Designing a minibinder against a DUF882 domain protein

The surface covered by the binder combines a short helix, several strands and the loops around them, mixing aromatic and aliphatic side chains with charged ones. It belongs to a DUF882 domain-containing protein from Nitrospirota. All structures and outcomes here were computed by a structure prediction model, and real binding may differ.

Target sequence: MNTTDQSKWIWTRRAFLQISLVGTLLLSDRLVGPQPVQARELPEGRLTLVNVWTNERLDVTYRDEDGNYDLPALDDVNYLLRCHYTGEVGAIDVRVLEHVNLVQAKLGSRQEIHVISGFRSPEYNAMLVRTDRHVAKNSLHMQGQAIDLLIPGVPTTKLRQAALELQYGGIGSYKRSSYVHLDSGPFRHW

Starting binder, 66 residues: MTKKEMAELVRRFVKLGYFIPIFHNAADKVFGGKEKELKEEIVEKYGKASDEERKKILLELADILD

Structure prediction before any mutation:
Amino acid sequence: MNTTDQSKWIWTRRAFLQISLVGTLLLSDRLVGPQPVQARELPEGRLTLVNVWTNERLDVTYRDEDGNYDLPALDDVNYLLRCHYTGEVGAIDVRVLEHVNLVQAKLGSRQEIHVISGFRSPEYNAMLVRTDRHVAKNSLHMQGQAIDLLIPGVPTTKLRQAALELQYGGIGSYKRSSYVHLDSGPFRHW
Amino acid sequence: MTKKEMAELVRRFVKLGYFIPIFHNAADKVFGGKEKELKEEIVEKYGKASDEERKKILLELADILD
């Protein structure tokens, strides 16, 4: 188990490191060090999401430049990512949104994200368990903590690799699939 | 969603390798609420099926919907 979340550390360290670099340069050779890691502010809290089942599109700013989450915007996200089978709306963990946003920023993409699965109602997940022994009875999708997605025009291998380098949370993909699973659980991959 | 639209989604999801979630939506569209015993039999068969068999079942459902 990874007990350290480096993606959070990277994104939340602000200009402090830049001040340290200036001090290092002033002492010439004994102060020459690596460039400070750029302030680890999260990317702009904006996503364009498409529900592939309904073709509903949401272009949303869910977090402002001060880092405050916009509750009405998050309600819109919850609705867009509702269980596609039952229509039940569950609360999406904002850490899932940040995982997706970090991956997209690492890819340098602002393209729309096609969501195949977000929240799964308990009823729907129980049906899936009956037809696939690999579906967890306590799936993170049931907790609003997972999303299955693709980005049009982005190869699955690039999407997966970007997520692997971030080590933000769980990552799943399969050789014959064109989508990736991202979650807000511990870093792990399959 | 129309039956034809569901058939298009089924075929798209087969290409994506997303077999399990789309099955339930497709089966419900084919059987509705009327053929509960037959639907349950197909659900059980689908749960035991290999990915190759699942792909075949999904494409048959799509053909029925189309």
């Amino acid at each position: 188990m990874n007990t350290t979340d480096q993606s959070k550390w990277i994104w939340t360290r602000r200009a402090f490191l830049q001040i340290s670099l200036v001090g290092t340069l002033l002492l010439s050779d004994r102060l020459v060090g690596p460039q400070p890691v750029q302030a680890r502010e999260l990317p702009e809290g904006r996503l364009t999401l498409v529900n592939v089942w309904t073709n509903e599109r949401l272009d949303v700013t869910y977090r402002d430049e001060d880092g405050n989450y916009d509750l009405p915007a998050l309600d819109d996200v919850n609705y867009l990512l509702r269980c596609h089978y039952t229509g039940e709306v569950g609360a999406i963990d904002v850490r899932v949104l940040e995982h997706v946003n970090l991956v997209q920023a690492k890819l340098g993409s602002r393209q729309e994200i096609h969501v195949i699965s977000g929240f799964r109602s308990p009823e729907y997940n129980a049906m899936l368990v009956r037809t696939d022994r690999h579906v967890a009875k306590n799936s993170l999708h049931m907790q609003g903590q997972a999303i299955d997605l693709l980005i049009p025009g982005v190869p699955t291998t690039k999407l997966r690799q970007a997520a692997l380098e971030l080590q933000y949370g769980g990552i799943g993909s399969y050789k014959r699939s064109s989508y990736v699973h991202l979650d807000s659980g511990p870093f792990r991959h399959w | 969603m129309t039956k034809k639209e569901m058939a298009e989604l089924v075929r798209r999801f087969v290409k994506l390798g997303y077999f399990i979630p789309i099955f339930h939506n497709a089966a419900d569209k084919v059987f509705g609420g009327k053929e509960k015993e037959l639907k349950e039999e197909i659900v059980e068969k689908y749960g035991k099926a290999s990915d190759e068999e699942r792909k075949k079942i999904l494409l048959e459902l799509a053909d029925i919907l189309d």

The first step made the binder substitutions L16→I/H24→Y/R54→K. The starting design had no reliable placement on the target, so the old residues had no defined contacts. The variant was a better predicted binder and became the working design. I16 lay against target S178, their backbones hydrogen bonded. Y24 nestled among target Y85, Y124, M127, L128 and T131 and hydrogen bonded to the M127 backbone, while K54 bonded to the T131 backbone. No single substitution could be credited.

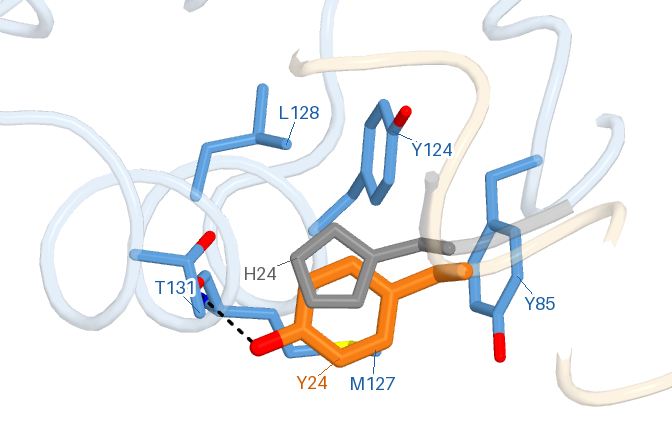
H24→Y beside target Y85, Y124, M127, L128 and T131, with the old side chain gray, the new one orange and target residues blue. Only one of the repeated predictions is pictured each time, with dashes for its possible hydrogen bonds; the text counts only contacts that most of the models share.

G17→V replaced a binder loop glycine that grazed target R176, S177 and Y179. This was predicted to impair binding severely. The model could no longer place the binder with confidence, perhaps because the loop needed glycine's backbone freedom or lacked room for a branched side chain.

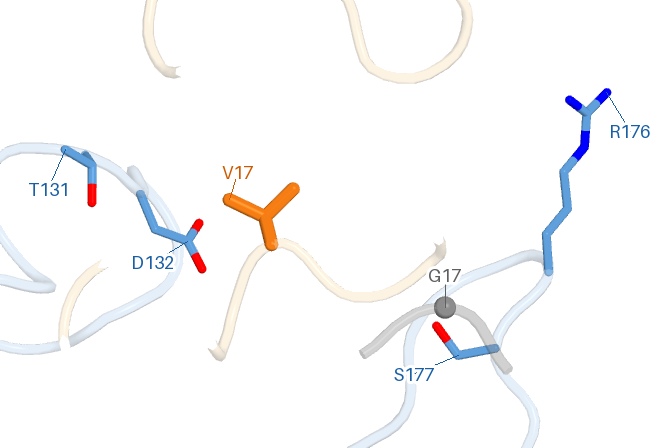
G17→V overlaid on the earlier pose, near target T131, D132, R176 and S177.

Y46→N altered a residue in the binder's third helix that rested on target T131. The variant came out far behind in the prediction, with no reliable docking. That contact alone hardly explained the loss, and the ring may also have supported the binder's fold.

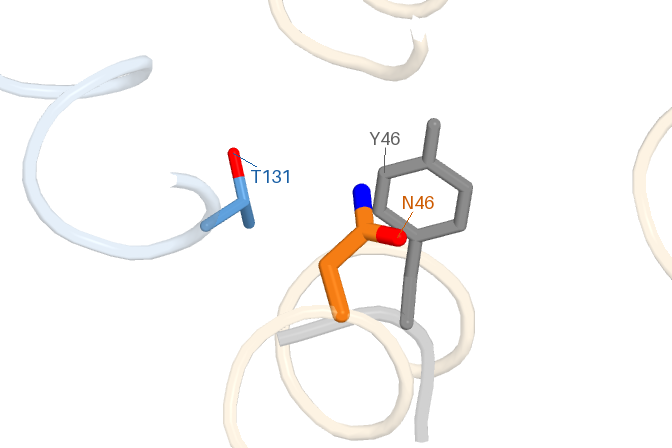
Y46→N overlaid on the earlier pose, beside target T131.

I20→S changed a loop isoleucine lying against target D132. The result was a much better predicted binder and was carried forward. Serine stayed against D132 and hydrogen bonded to the T131 backbone, while binder P21 gained contact with target W53. A polar residue probably suited the neighboring carboxylate better than a hydrocarbon did.

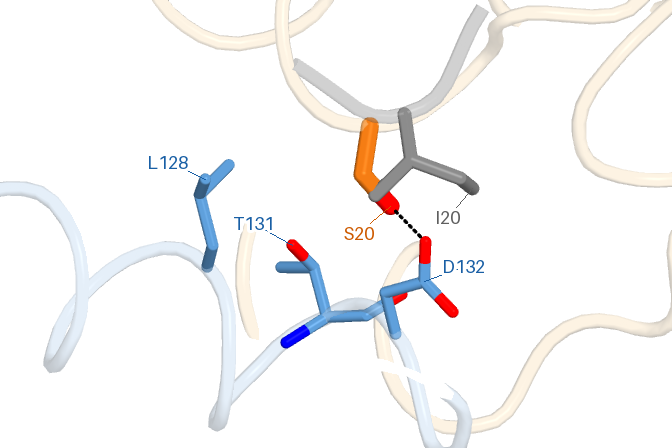
I20→S with target L128, T131 and D132.

Next came P21→E, at a loop proline that touched target W53 and L128 and hydrogen bonded through its backbone to Y124. It was predicted to improve binding and joined the working design. Glutamate kept the Y124 bond, formed a salt bridge with target R120 and hydrogen bonded to H84 and S117. These partners apparently outweighed the nearby negative charge of target D148 and the loss, in this model, of binder S20's contacts.

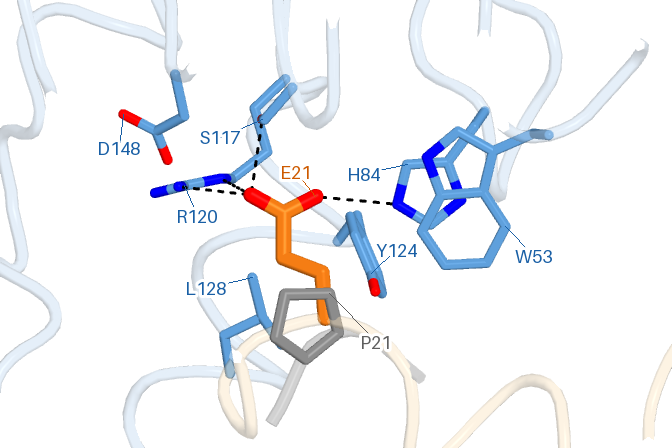
P21→E among target H84, S117, R120, Y124 and D148.

Y18→F/Y24→H/N25→Q followed. Loop residue Y18 had lain against target I116, D148 and Y179, hydrogen bonding to D148. In the second helix, Y24 had occupied its site by target M127, and N25 had touched W53 and Y85. The combination was a far poorer predicted binder. F18 lost D148, and H24 kept the M127 bond but lost Y85 and L128. New hydrogen bonds, from H24 to T131 and Q25 to H84, evidently did not compensate, though blame could not be divided.

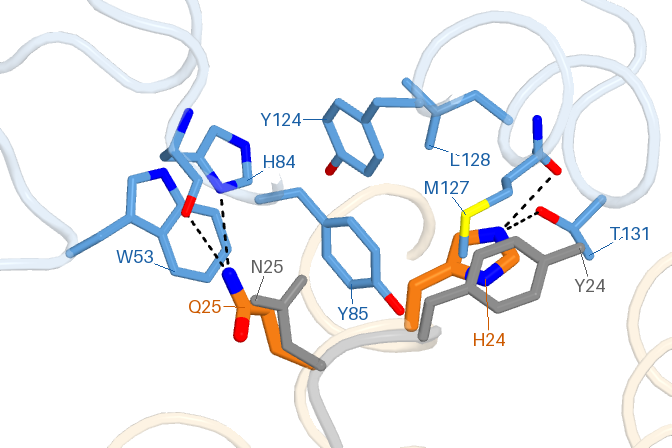
Y24→H/N25→Q with target W53, H84, Y85, M127 and T131.

Y18→I/N25→A/K54→I revisited two of those positions along with the fourth-helix lysine, which bonded to the target T131 backbone near R133. In the prediction it fell far behind. The binder shifted: I18 touched target I116, L150 and Y179 but not D148, A25 retained only W53, and I54 met R176. Losing polar anchors may have allowed the slide, but no substitution was isolated.

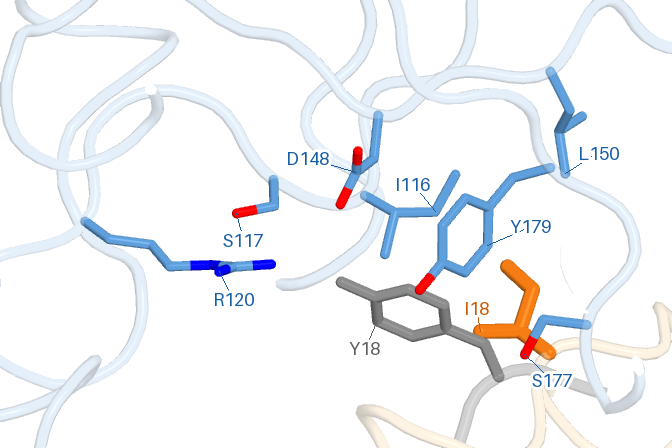
Y18→I with target I116, D148, L150 and Y179.

N25→P/V43→I replaced the asparagine against target W53 and Y85, and a third-helix valine that only brushed R130 and T131. The pair came out ahead in the prediction and was kept. Both new residues had the same partners as the old, and binder I16 exchanged target I116 for Y179. The contacts offered little explanation, although proline can pack well against aromatic rings and steady the start of a helix.

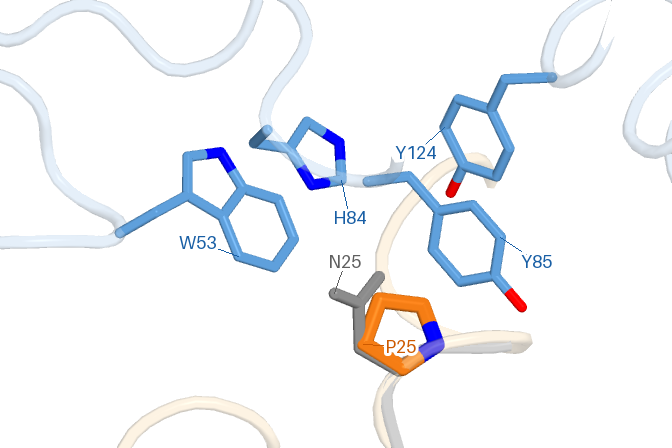
N25→P with target W53, H84, Y85 and Y124.

F13→M exchanged a first-helix ring that lay on target V52, W53 and I116. Predicted binding was essentially unchanged, and F13 stayed. Methionine still reached W53 and I116, suggesting that another large hydrophobic residue could serve. Binder Y18 lost its bond to target D148 here, so that bond did not seem indispensable.

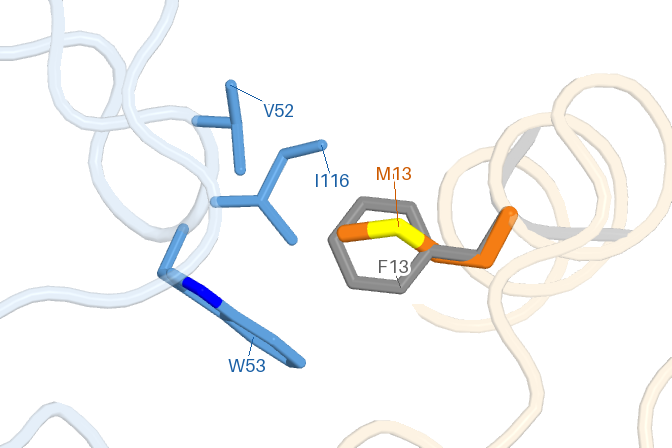
F13→M with target V52, W53 and I116.

Y24→F removed just the hydroxyl from the tyrosine that lay among target Y85, Y124, M127, L128 and T131 and bonded to the M127 backbone. The prediction put this variant far behind. Phenylalanine made no stable target contact, and binder F23 lost T131. The hydroxyl probably helped seat the ring in this partly polar site.

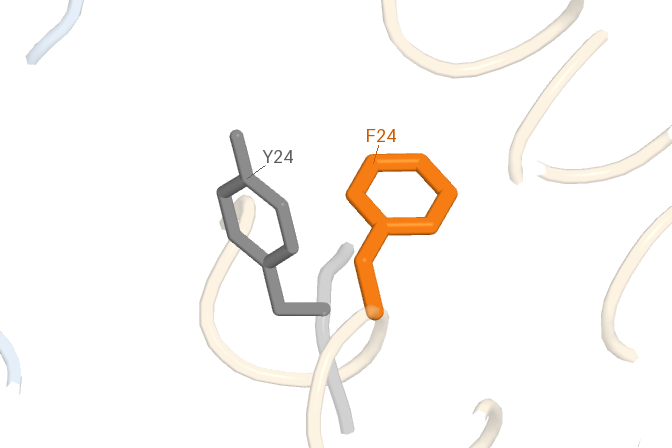
Y24→F, with the earlier binder overlaid on the new pose and no target residue drawn.

S20→E replaced the serine, which in the working design touched and hydrogen bonded to target D132. The two came out level in the prediction, and serine remained. Glutamate still lay against D132, despite sharing its charge and that of nearby D148. Polarity, more than small size, thus seemed to matter here.

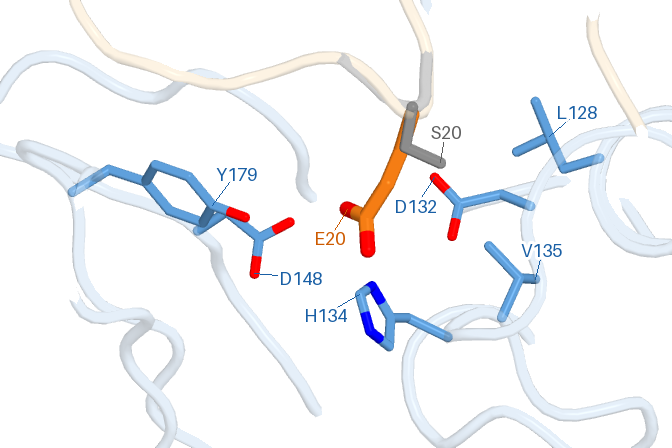
S20→E with target L128, D132, V135 and D148.

R12→Y changed a first-helix arginine that rested on target V52 and hydrogen bonded to H114. It made no appreciable difference to predicted binding and was not adopted. Tyrosine merely skimmed V52, H114 and L150, so the arginine's contacts were probably peripheral.

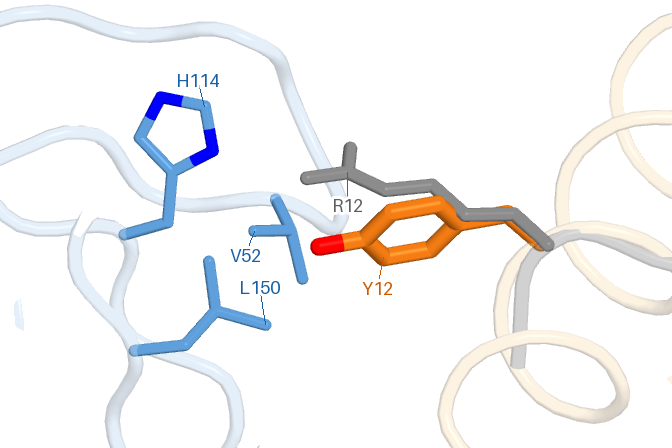
R12→Y with target V52, H114 and L150.

K54→E reversed the charge of the lysine bonded to the target T131 backbone. A much poorer predicted binder resulted, with no dependable placement. Glutamate cannot donate a hydrogen bond to a backbone carbonyl, and target D132 may also have repelled it.

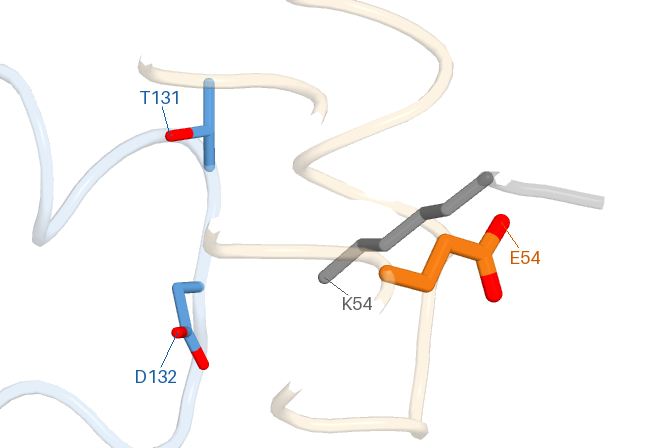
K54→E overlaid on the earlier pose, near target T131 and D132.

I43→A shortened a side chain that lightly touched target R130 and T131. Predicted binding held about steady, and I43 was retained. Alanine brushed only T131. Binder F23's contact with T131, E40's salt bridge to R130 and Y24's bond to M127 all disappeared without evident cost, so that bond alone could not explain the need for tyrosine.

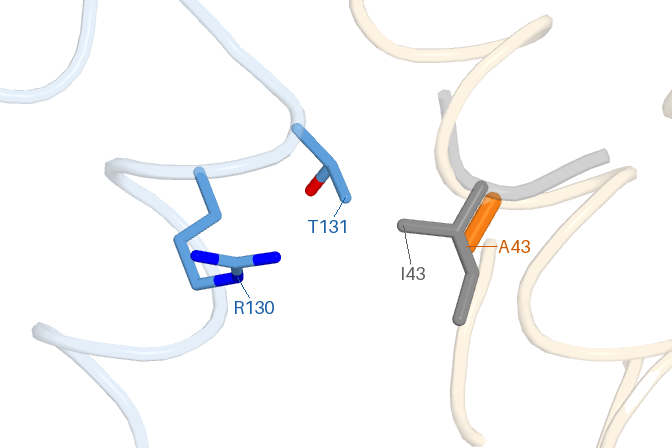
I43→A with target R130 and T131.

I43→V restored the original residue at the same marginal contact. The variant was neither a better nor a poorer predicted binder, leaving the working design as it was. Valine grazed the same target residues, which suggested that P25 had supplied the earlier paired gain.

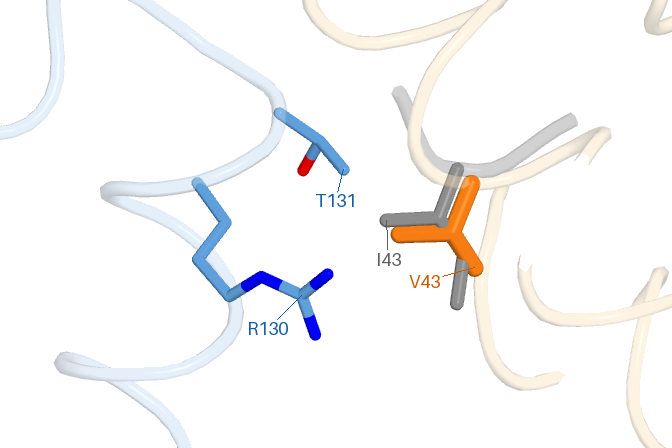
I43→V with target R130 and T131.

I16→T altered a first-helix residue that packed against target L150, S178 and Y179 and shared a backbone hydrogen bond with S178. It was predicted to impair binding greatly, and no convincing complex formed. The smaller, polar threonine presumably covered this largely hydrophobic patch too poorly.

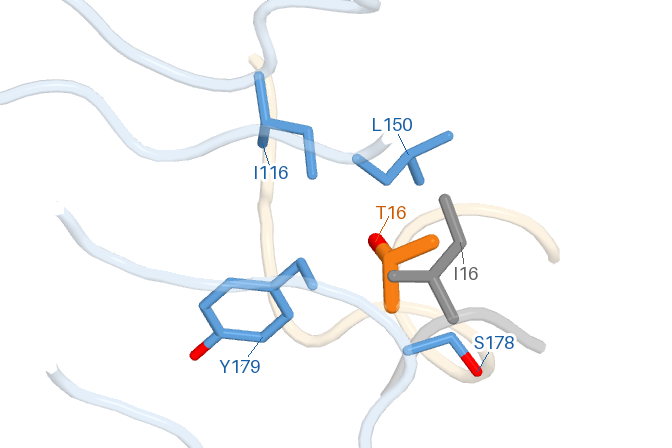
I16→T overlaid on the earlier pose, with target I116, L150, S178 and Y179.

The best design overall carried L16→I/I20→S/P21→E/H24→Y/N25→P/V43→I/R54→K. It was a far better predicted binder than the start, with a confidently modelled interface.

Final sequence: MTKKEMAELVRRFVKIGYFSEIFYPAADKVFGGKEKELKEEIIEKYGKASDEEKKKILLELADILD

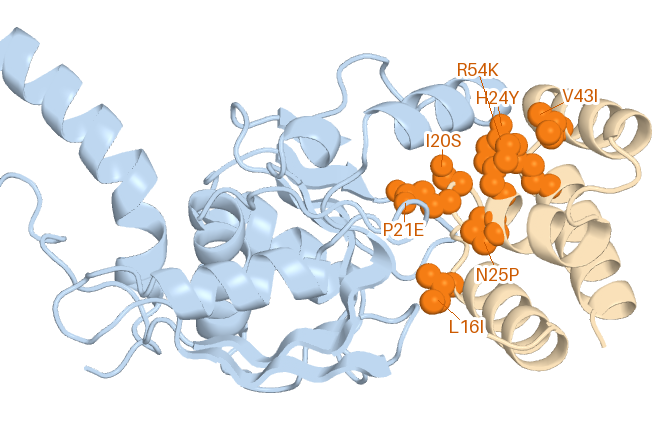
The final complex, with the target pale blue, the binder pale orange and side chains that differ from the start as orange spheres.

For this target, the predictions favor a binder with isoleucine at 16 against target L150 and Y179, glycine at 17, a polar residue at 20 beside D132, and glutamate at 21 facing R120, H84 and S117. They favor tyrosine at 24 and 46 and lysine at 54 along the target helix bearing T131, and probably proline at 25 against W53 and Y85. Tyrosine at 18 looks worth keeping, though it was never changed alone. Position 13 accepted either large hydrophobic residue tried, and 12 and 43 were tolerant. The predictions argue against threonine at 16, valine at 17, isoleucine at 20, phenylalanine at 24, asparagine at 46 and glutamate at 54.